# Side-chain swaps in a minibinder designed against CcmA

The target was the cytochrome c biogenesis ATP-binding export protein CcmA from Rhizobium etli, or possibly one domain of it: MHLTAENLAARRGEDMIFINISFYLAAGEALVLTGRNGSGKSTLLRVVAGLLKPEKGTVIFGDKESPEGQHPGEVSHYLGHRNAMKNELTVAENLDFWRHFLRSTCSSADLSVEDATEAVGLSGISHLPFGYLSAGQQRRFAFAKLLVAHRPVWILDEPTAALDASADRLFAGLIEAHLAKGGIVLAATHQPLGLKNAQELKMTGFAGVDRGVWG

The starting design was a 68-residue minibinder: DEAKEYFIDVLKENLKELEENPEDEEDEEIAKALKKILENPENFTNEDLYRIIIGEHAKEYHEELKSR

Co-folded model of the target and the binder:
Amino acid sequence: MHLTAENLAARRGEDMIFINISFYLAAGEALVLTGRNGSGKSTLLRVVAGLLKPEKGTVIFGDKESPEGQHPGEVSHYLGHRNAMKNELTVAENLDFWRHFLRSTCSSADLSVEDATEAVGLSGISHLPFGYLSAGQQRRFAFAKLLVAHRPVWILDEPTAALDASADRLFAGLIEAHLAKGGIVLAATHQPLGLKNAQELKMTGFAGVDRGVWG
Amino acid sequence: DEAKEYFIDVLKENLKELEENPEDEEDEEIAKALKKILENPENFTNEDLYRIIIGEHAKEYHEELKSR
């Protein structure tokens, strides 16, 4: 698996958010997007995840068997800011739904609901309704979805925001394990993820340029 | 069927939160888009609803999906 982005540009309404973003990630590699809020980090993640159409450029999720690319929704997980769970269902029931809904690229690599809840530190409370969870517990649960259905690419928007230091270390460990198995990680963050060999792309945004120049 | 009911309930909860705790003008546009989607959720596939839920930008996705 490899992830190639070439000459990406994106806009919101009449405003260009970024232009000329290019990068390449091989199996086992991570890219960390940095920059201030409004620099286009979340927009770039959504473009790569196939959730937002770019103004220009291409994104290719390729491998030896599909060199021209696969659909992002088949090979990637997107972790955004909202957890989007049913509040009245338990943690375990929500994960069981997602385990059956999400198509895994390698079912032998999927964690059971029990193992995924333990991996994110929720095993003692997996019987509670999701709506009873604290914000930090809900974020751990959102991360557990990545573990119940294997996908080679993780696209993570501020995965450790508003979490304590123990959760940060736990998520860093899960990310490193994914990379060690040949996975790919694309993450946006304001603070270090503690990754060993991550590439970095600083996003500066796009402001005040007449559209006619880029046209 | 069971997945569609799950996603409809999640979208209803997202709409409720946006209506009770709006942060900006974009939240109002997202709420309008969610309301339109929830009027006729049978017009959307489970994959469409999933992408709306995880993308957090129902307005952008709703406009793209109309072109299909």

The site on the target included a nonpolar patch formed by Leu89, Phe97, Trp98, Phe101 and Leu102. A largely polar loop ran from Gly80 to Asn87 and carried the positively charged Arg82 and Lys86, while Arg46, Leu51, Leu52 and Tyr78 made up much of the remaining surface. The starting binder met this site mainly with its first and third helices and the residues just after the third.

All structures and binding changes described here were predicted by computation, and none was observed experimentally. Each step made one or two swaps in the template, meaning the best design up to that point, and was compared with it.

## 1. p.Tyr6Phe

Binder Tyr6, in the first helix, lay against target Lys86, Leu89, Phe97 and Trp98 and hydrogen-bonded to Asn94 and Trp98. On a quick pass, p.Tyr6Phe seemed neutral for predicted binding, and the template was retained.

Phenylalanine kept the packing but had no hydroxyl for the hydrogen bonds. Binder Glu56 also lost its bond to the target His81 backbone. The ring therefore appeared to matter more than the hydroxyl.

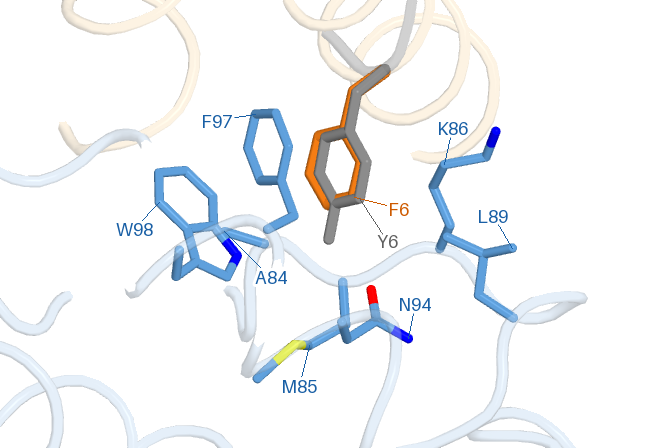
The p.Tyr6Phe swap beside target Lys86, Leu89, Asn94, Phe97 and Trp98, with the old side chain in gray, the new one in orange and target residues in blue. Only one of the repeated predictions is pictured each time, with dashes for its possible hydrogen bonds; the text counts only contacts that most of the models share.

## 2. p.Leu18Phe

Binder Leu18, further along the first helix, touched target Arg82. The p.Leu18Phe swap made predicted binding no different and was not kept.

The ring also rested on Arg82, while binder Val10 lost contact with target Ala84 and binder Glu13 lost its hydrogen bond to target Asn87. Extra bulk beside the arginine apparently offered no net benefit.

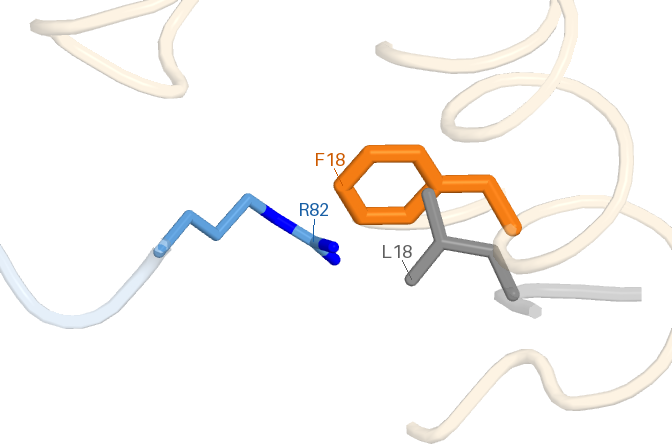
The p.Leu18Phe swap next to target Arg82.

## 3. p.Arg51Lys and p.Tyr61Phe

Binder Arg51, in the third helix, leaned on target Leu51, whereas binder Tyr61, in the fourth, had no lasting target contact. Introduced together, the swaps gave a computed affinity that was conserved, so the template stood.

Lys51 still met target Leu51, and Phe61 remained uninvolved, although binder Val10 no longer touched target Ala84. The aliphatic stem of lysine probably substituted for that of arginine.

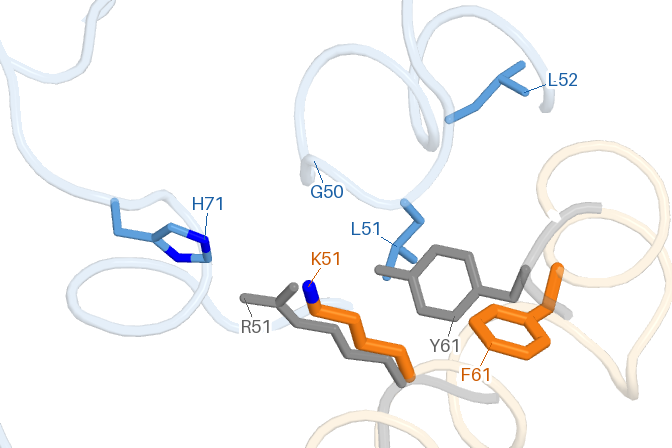
The p.Arg51Lys and p.Tyr61Phe swaps, with target Gly50, Leu51, Leu52 and His71.

## 4. p.Asp9Lys and p.Glu13Leu

In the first helix, binder Asp9 formed a salt bridge with target Lys86 while lying near the like-charged Glu88. Binder Glu13 touched and hydrogen-bonded to target Asn87. The pair seemed to hurt predicted binding severely and was rejected.

The variant could not be placed reliably on the target, so no new contacts could be read. Lysine may have repelled target Lys86, and leucine could not hydrogen-bond to Asn87, but the two effects were not separated.

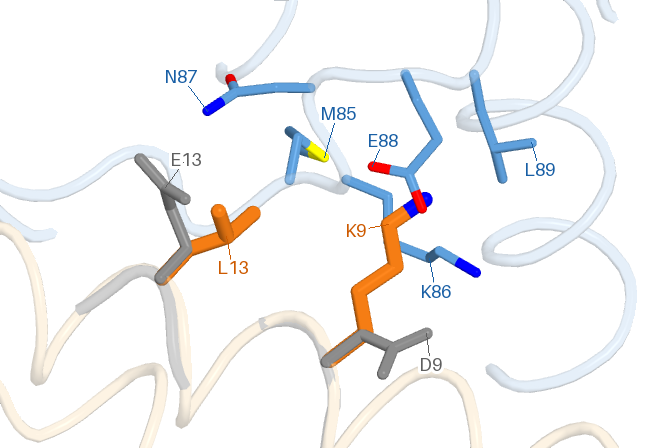
The p.Asp9Lys and p.Glu13Leu variant laid onto the template's pose, near target Met85, Lys86, Asn87 and Glu88.

## 5. p.Tyr50Val and p.Ile54Val

In the third helix, binder Tyr50 covered target Trp98, Phe101 and Leu102, and binder Ile54 touched target Leu51 and Tyr78. These swaps made modelled binding weaker and were dropped.

Val50 reached only Phe101, and Val54 only Tyr78. A new contact between binder Asn46 and target Phe101 did not compensate. The smaller side chains probably left nonpolar surface uncovered, though the share of each was unknown.

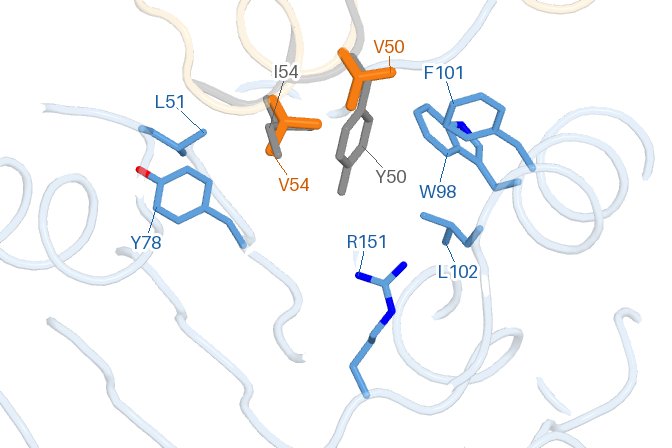
The p.Tyr50Val and p.Ile54Val swaps among target Leu51, Tyr78, Trp98, Phe101 and Leu102.

## 6. p.Glu13Gln

Binder Glu13 sat against target Asn87 in the polar loop and hydrogen-bonded to it. Introduced into the binder, p.Glu13Gln gave a predicted affinity that was improved, and this variant became the template.

Gln13 preserved the Asn87 interactions and added hydrogen bonds to the backbone of target Met85 and Asn87. Glutamine is about the size of glutamate, but its amide can donate hydrogen bonds as well as accept them. That probably let it engage backbone carbonyls that a carboxylate could not satisfy.

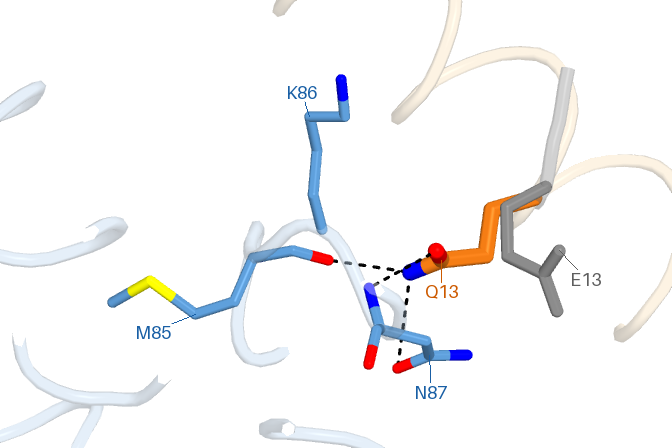
The p.Glu13Gln swap beside target Met85, Lys86 and Asn87.

## 7. p.Arg51Gln and p.Glu60Asp

In the new template, binder Arg51 touched target Leu51 and hydrogen-bonded to the Gly50 backbone. Binder Glu60, in the fourth helix, rested on target Leu52. The two swaps appeared neutral for computed binding and were not carried forward.

Gln51 kept the Leu51 contact without the hydrogen bond, and the shorter Asp60 only grazed Leu52. Binder Glu56 gained contact with target Gly80. Neither the positive charge at binder position 51 nor the reach of Glu60 seemed essential.

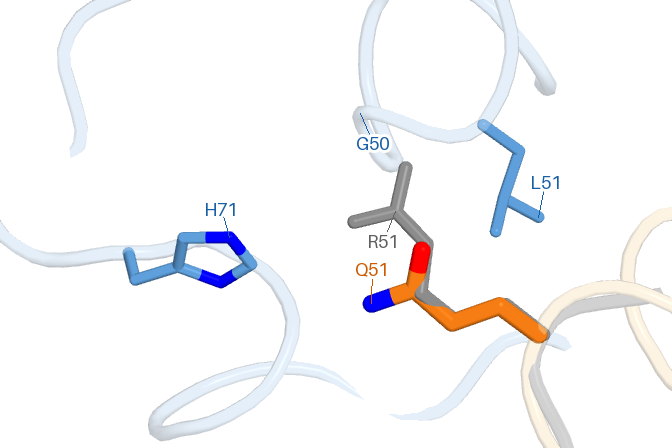
The p.Arg51Gln swap near target Gly50, Leu51 and His71.

## 8. p.Phe7Ile and p.Ile54His

Binder Phe7, in the first helix, nestled against target Phe97, Trp98 and Phe101, while binder Ile54 spanned target Leu51 and Tyr78. The combination made predicted binding weaker, leaving the template unchanged.

Ile7 retained only Phe101, and His54 only Tyr78. The backbone of binder Gly55 lost its hydrogen bond to target Arg46, and binder Glu56 lost its packing and backbone bond with target Arg82. Removing a ring from the aromatic patch or placing a polar group by target Leu51 could each have contributed.

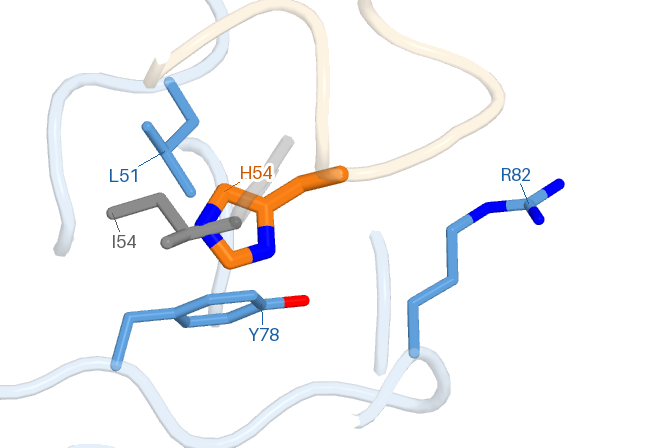
The p.Ile54His swap with target Leu51, Tyr78 and Arg82.

## 9. p.Tyr6Phe with Gln13 present

Binder Tyr6 still lay on target Lys86, Leu89, Phe97 and Trp98, with hydrogen bonds to Asn94 and Trp98. In this background, p.Tyr6Phe gave a modelled affinity that was conserved, and it was not adopted.

Phe6 again held the packing without the hydrogen bonds, and binder Gln13 gained contact with target Lys86. As in step 1, the hydroxyl looked dispensable.

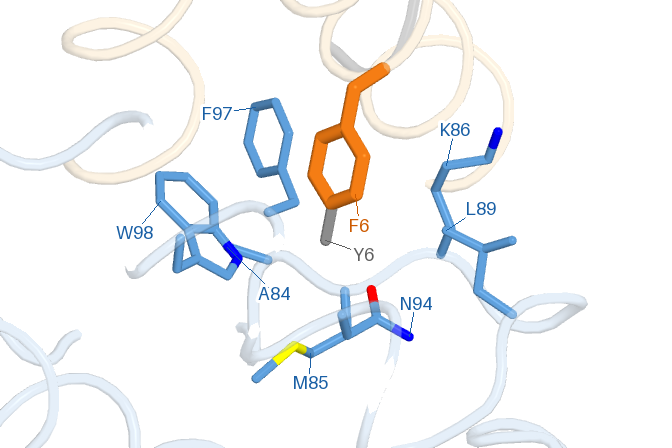
The p.Tyr6Phe swap in the Gln13 template, beside target Lys86, Leu89, Asn94, Phe97 and Trp98.

## 10. p.Glu25Asp and p.Glu56Asp

Binder Glu25, in the second helix, had no persistent target contact. Binder Glu56, in the loop after the third helix, formed a salt bridge with target Arg46, lay against His81 and Arg82, and hydrogen-bonded to their backbone. The swaps seemed to leave predicted binding much the same, and the template stayed.

Asp25 likewise made no lasting contact. Asp56 gave up Arg46, His81 and the backbone bonds, but still touched Arg82 and now formed a salt bridge with it. Either acid could apparently find a partner among the target's arginines.

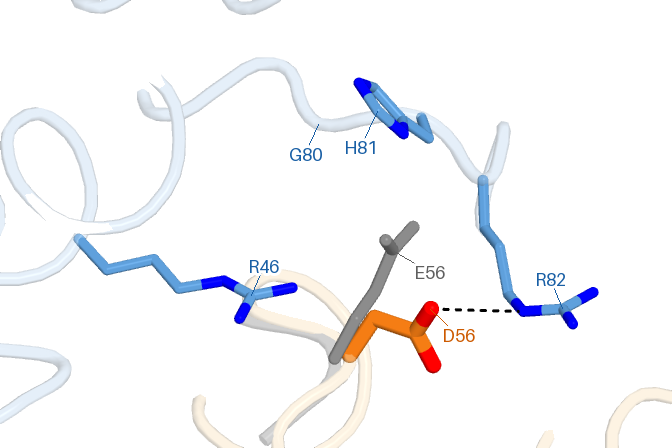
The p.Glu56Asp swap among target Arg46, Gly80, His81 and Arg82.

## 11. p.Ile53Glu

Binder Ile53, in the third helix, rested on target Ala84. The p.Ile53Glu swap made computed binding weaker and was discarded.

Glu53 still touched Ala84, but binder Tyr50 lost target Leu102, binder Glu60 lost target Leu52, and binder Glu56 lost its bond to the target Arg82 backbone. A carboxylate is costly to strip of water against a methyl group, which may have unsettled the surrounding interface.

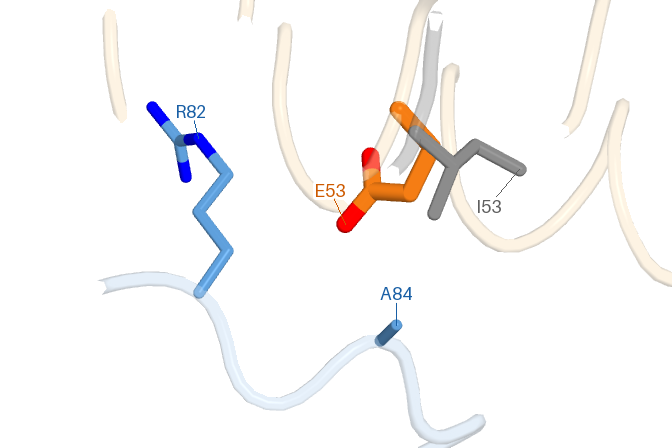
The p.Ile53Glu swap near target Arg82 and Ala84.

## 12. p.Tyr6Phe and p.His57Val

Binder Tyr6 occupied its usual place by target Lys86, Leu89, Asn94, Phe97 and Trp98. Binder His57, in the fourth helix, touched target Leu51 and hydrogen-bonded to its backbone. Together, the swaps gave a predicted affinity that was improved, and both entered the template.

Phe6 packed as before, without hydrogen bonds. Val57 gave up the backbone bond but contacted both target Leu51 and Leu52. Binder Glu56 exchanged its backbone bond to target Arg82 for a salt bridge with that residue. Since p.Tyr6Phe alone had been neutral in the same template in step 9, valine was the likelier source of the gain, perhaps because a nonpolar side chain suited the leucine pair. It was not tested without Phe6.

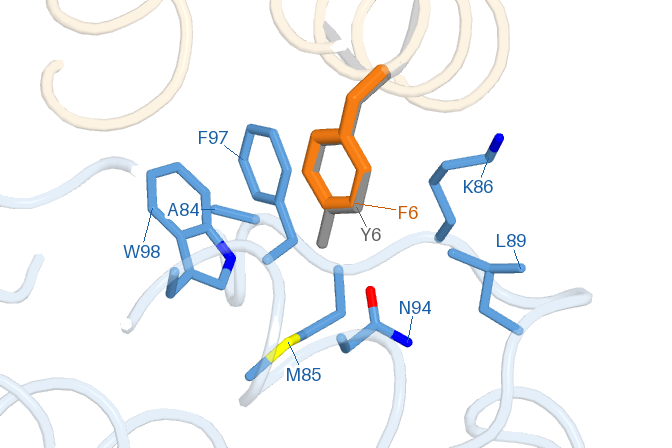
The p.Tyr6Phe swap from this step, with target Lys86, Leu89, Asn94, Phe97 and Trp98.

## 13. p.Asp9Leu and p.Glu17Asp

Along the first helix, binder Asp9 and Glu17 formed salt bridges with target Lys86 and Arg82, respectively. The swaps seemed to hurt modelled binding and were set aside.

Leu9 touched Lys86 without pairing with its charge, and Asp17 scarcely reached Arg82. Binder Val10 gained contact with target Lys86. Loss of the salt bridges was the likely cause, although neither was removed alone.

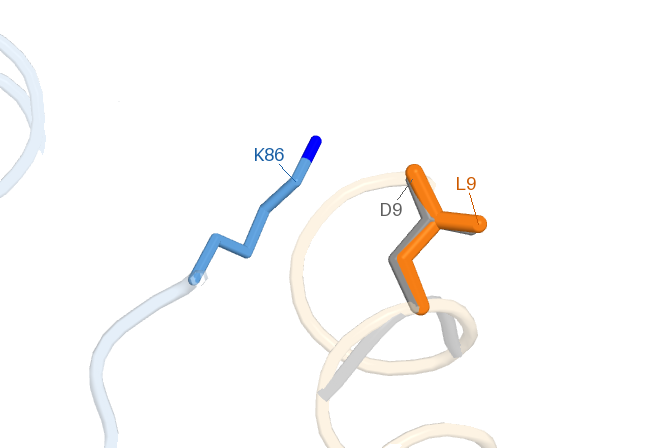
The p.Asp9Leu swap beside target Lys86.

## 14. p.Lys32Glu and p.Arg51Lys

Binder Lys32, in the second helix, made no sustained target contact, and binder Arg51 lay on target Leu51. The pair made predicted binding no different, so neither was kept.

Glu32 did not engage the target, and Lys51 preserved the Leu51 contact, as in step 3. The charge reversal was presumably tolerated because it lay outside the interface.

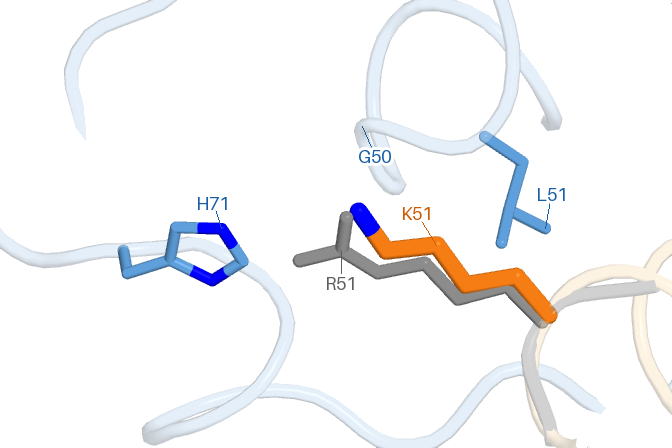
The p.Arg51Lys swap near target Gly50, Leu51 and His71.

## 15. p.Glu17Leu and p.Glu56Ala

Binder Glu17 formed a salt bridge with target Arg82, and binder Glu56 paired with both target Arg46 and Arg82. Introduced into the binder, these swaps gave a computed affinity that was compromised, and the template was retained.

Leu17 held no stable target contact, and Ala56 only brushed the arginines. Unlike the aspartate in step 10, neither replacement carried a negative charge, which probably left the arginines without partners. The individual contributions were unresolved.

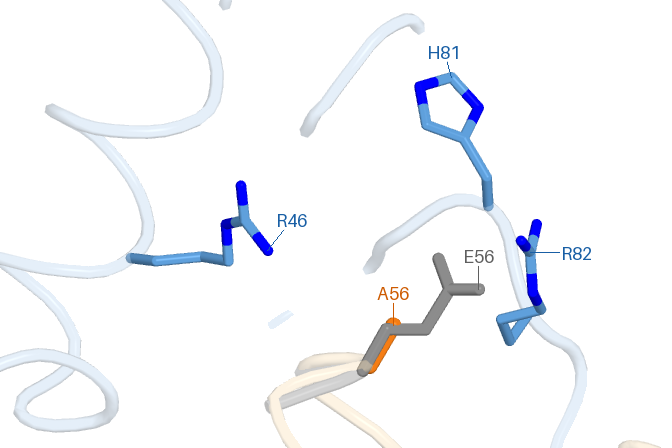
The p.Glu56Ala swap with target Arg46, His81 and Arg82.

## 16. p.Asn14Asp

Binder Asn14, in the first helix, touched target Arg82. On a quick pass, p.Asn14Asp seemed neutral for predicted binding and was not adopted.

Asp14 made only marginal contact with Arg82 and formed no salt bridge. Binder Gln13 gained contact with target Lys86 and lost its bond to the Asn87 side chain. Another acid may have added little because binder Glu17 and Glu56 already served Arg82.

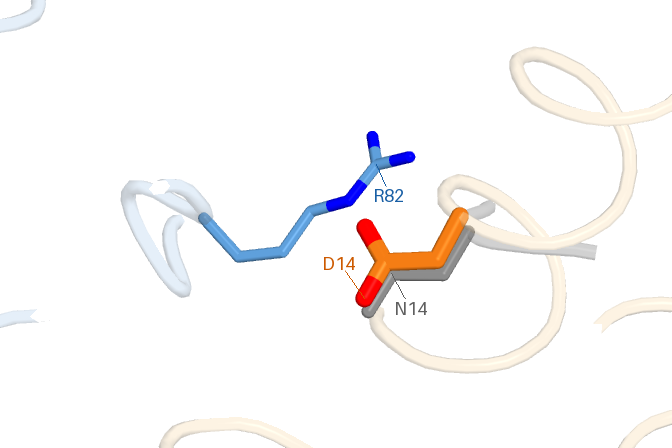
The p.Asn14Asp swap next to target Arg82.

## 17. p.Phe6Leu and p.Arg51Thr

Binder Phe6 was seated against target Lys86, Leu89, Phe97 and Trp98, and binder Arg51 against target Leu51. The swaps made predicted binding far weaker and were rejected.

No dependable model of the complex emerged, so contacts could not explain the result. Losing the ring shared by tyrosine and phenylalanine was a plausible cause. However, threonine is shorter and more branched than the lysine and glutamine tolerated at binder position 51, and it could also have been responsible.

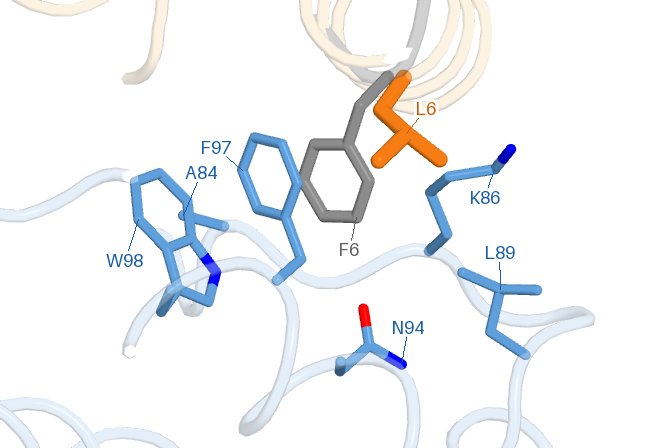
The p.Phe6Leu swap laid onto the template's pose, among target Lys86, Leu89, Phe97 and Trp98.

## The final design

The best design overall came from step 12 and carried p.Tyr6Phe, p.Glu13Gln and p.His57Val. Its predicted binding was far better than that of the starting design, and its interface was modelled with confidence.

Its sequence was: DEAKEFFIDVLKQNLKELEENPEDEEDEEIAKALKKILENPENFTNEDLYRIIIGEVAKEYHEELKSR

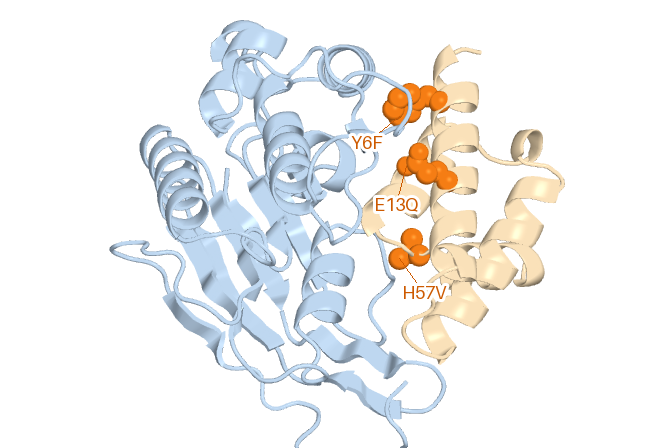
The final complex, with the target in pale blue, the binder in pale orange and the side chains that differ from the start as orange spheres.

## What the target wants from a binder

The predictions favored aromatic side chains at binder positions 6, 7 and 50, covering the target patch around Phe97, Trp98 and Phe101. Tyrosine and phenylalanine served about equally at position 6. Nonpolar packing was also favored, with binder Ile53 on target Ala84, binder Ile54 on target Leu51 and Tyr78, and probably binder Val57 on target Leu51 and Leu52.

At the polar loop, the predictions favored glutamine at binder position 13, where it bonded to the backbone of target Met85 and Asn87. They also favored acids facing the target's positive charges: binder Asp9 for Lys86, binder Glu17 for Arg82, and glutamate or aspartate at binder position 56 for the Arg46 and Arg82 region. Binder position 51 accepted arginine, lysine or glutamine.

The changes to avoid, by these predictions, were a negative charge at binder position 53, replacement of the aromatic rings by smaller aliphatic groups, a smaller or polar residue at position 54, and removal or reversal of the interface's acidic charges. Only the first was tested as a single swap, so the others remain inferences from pairs.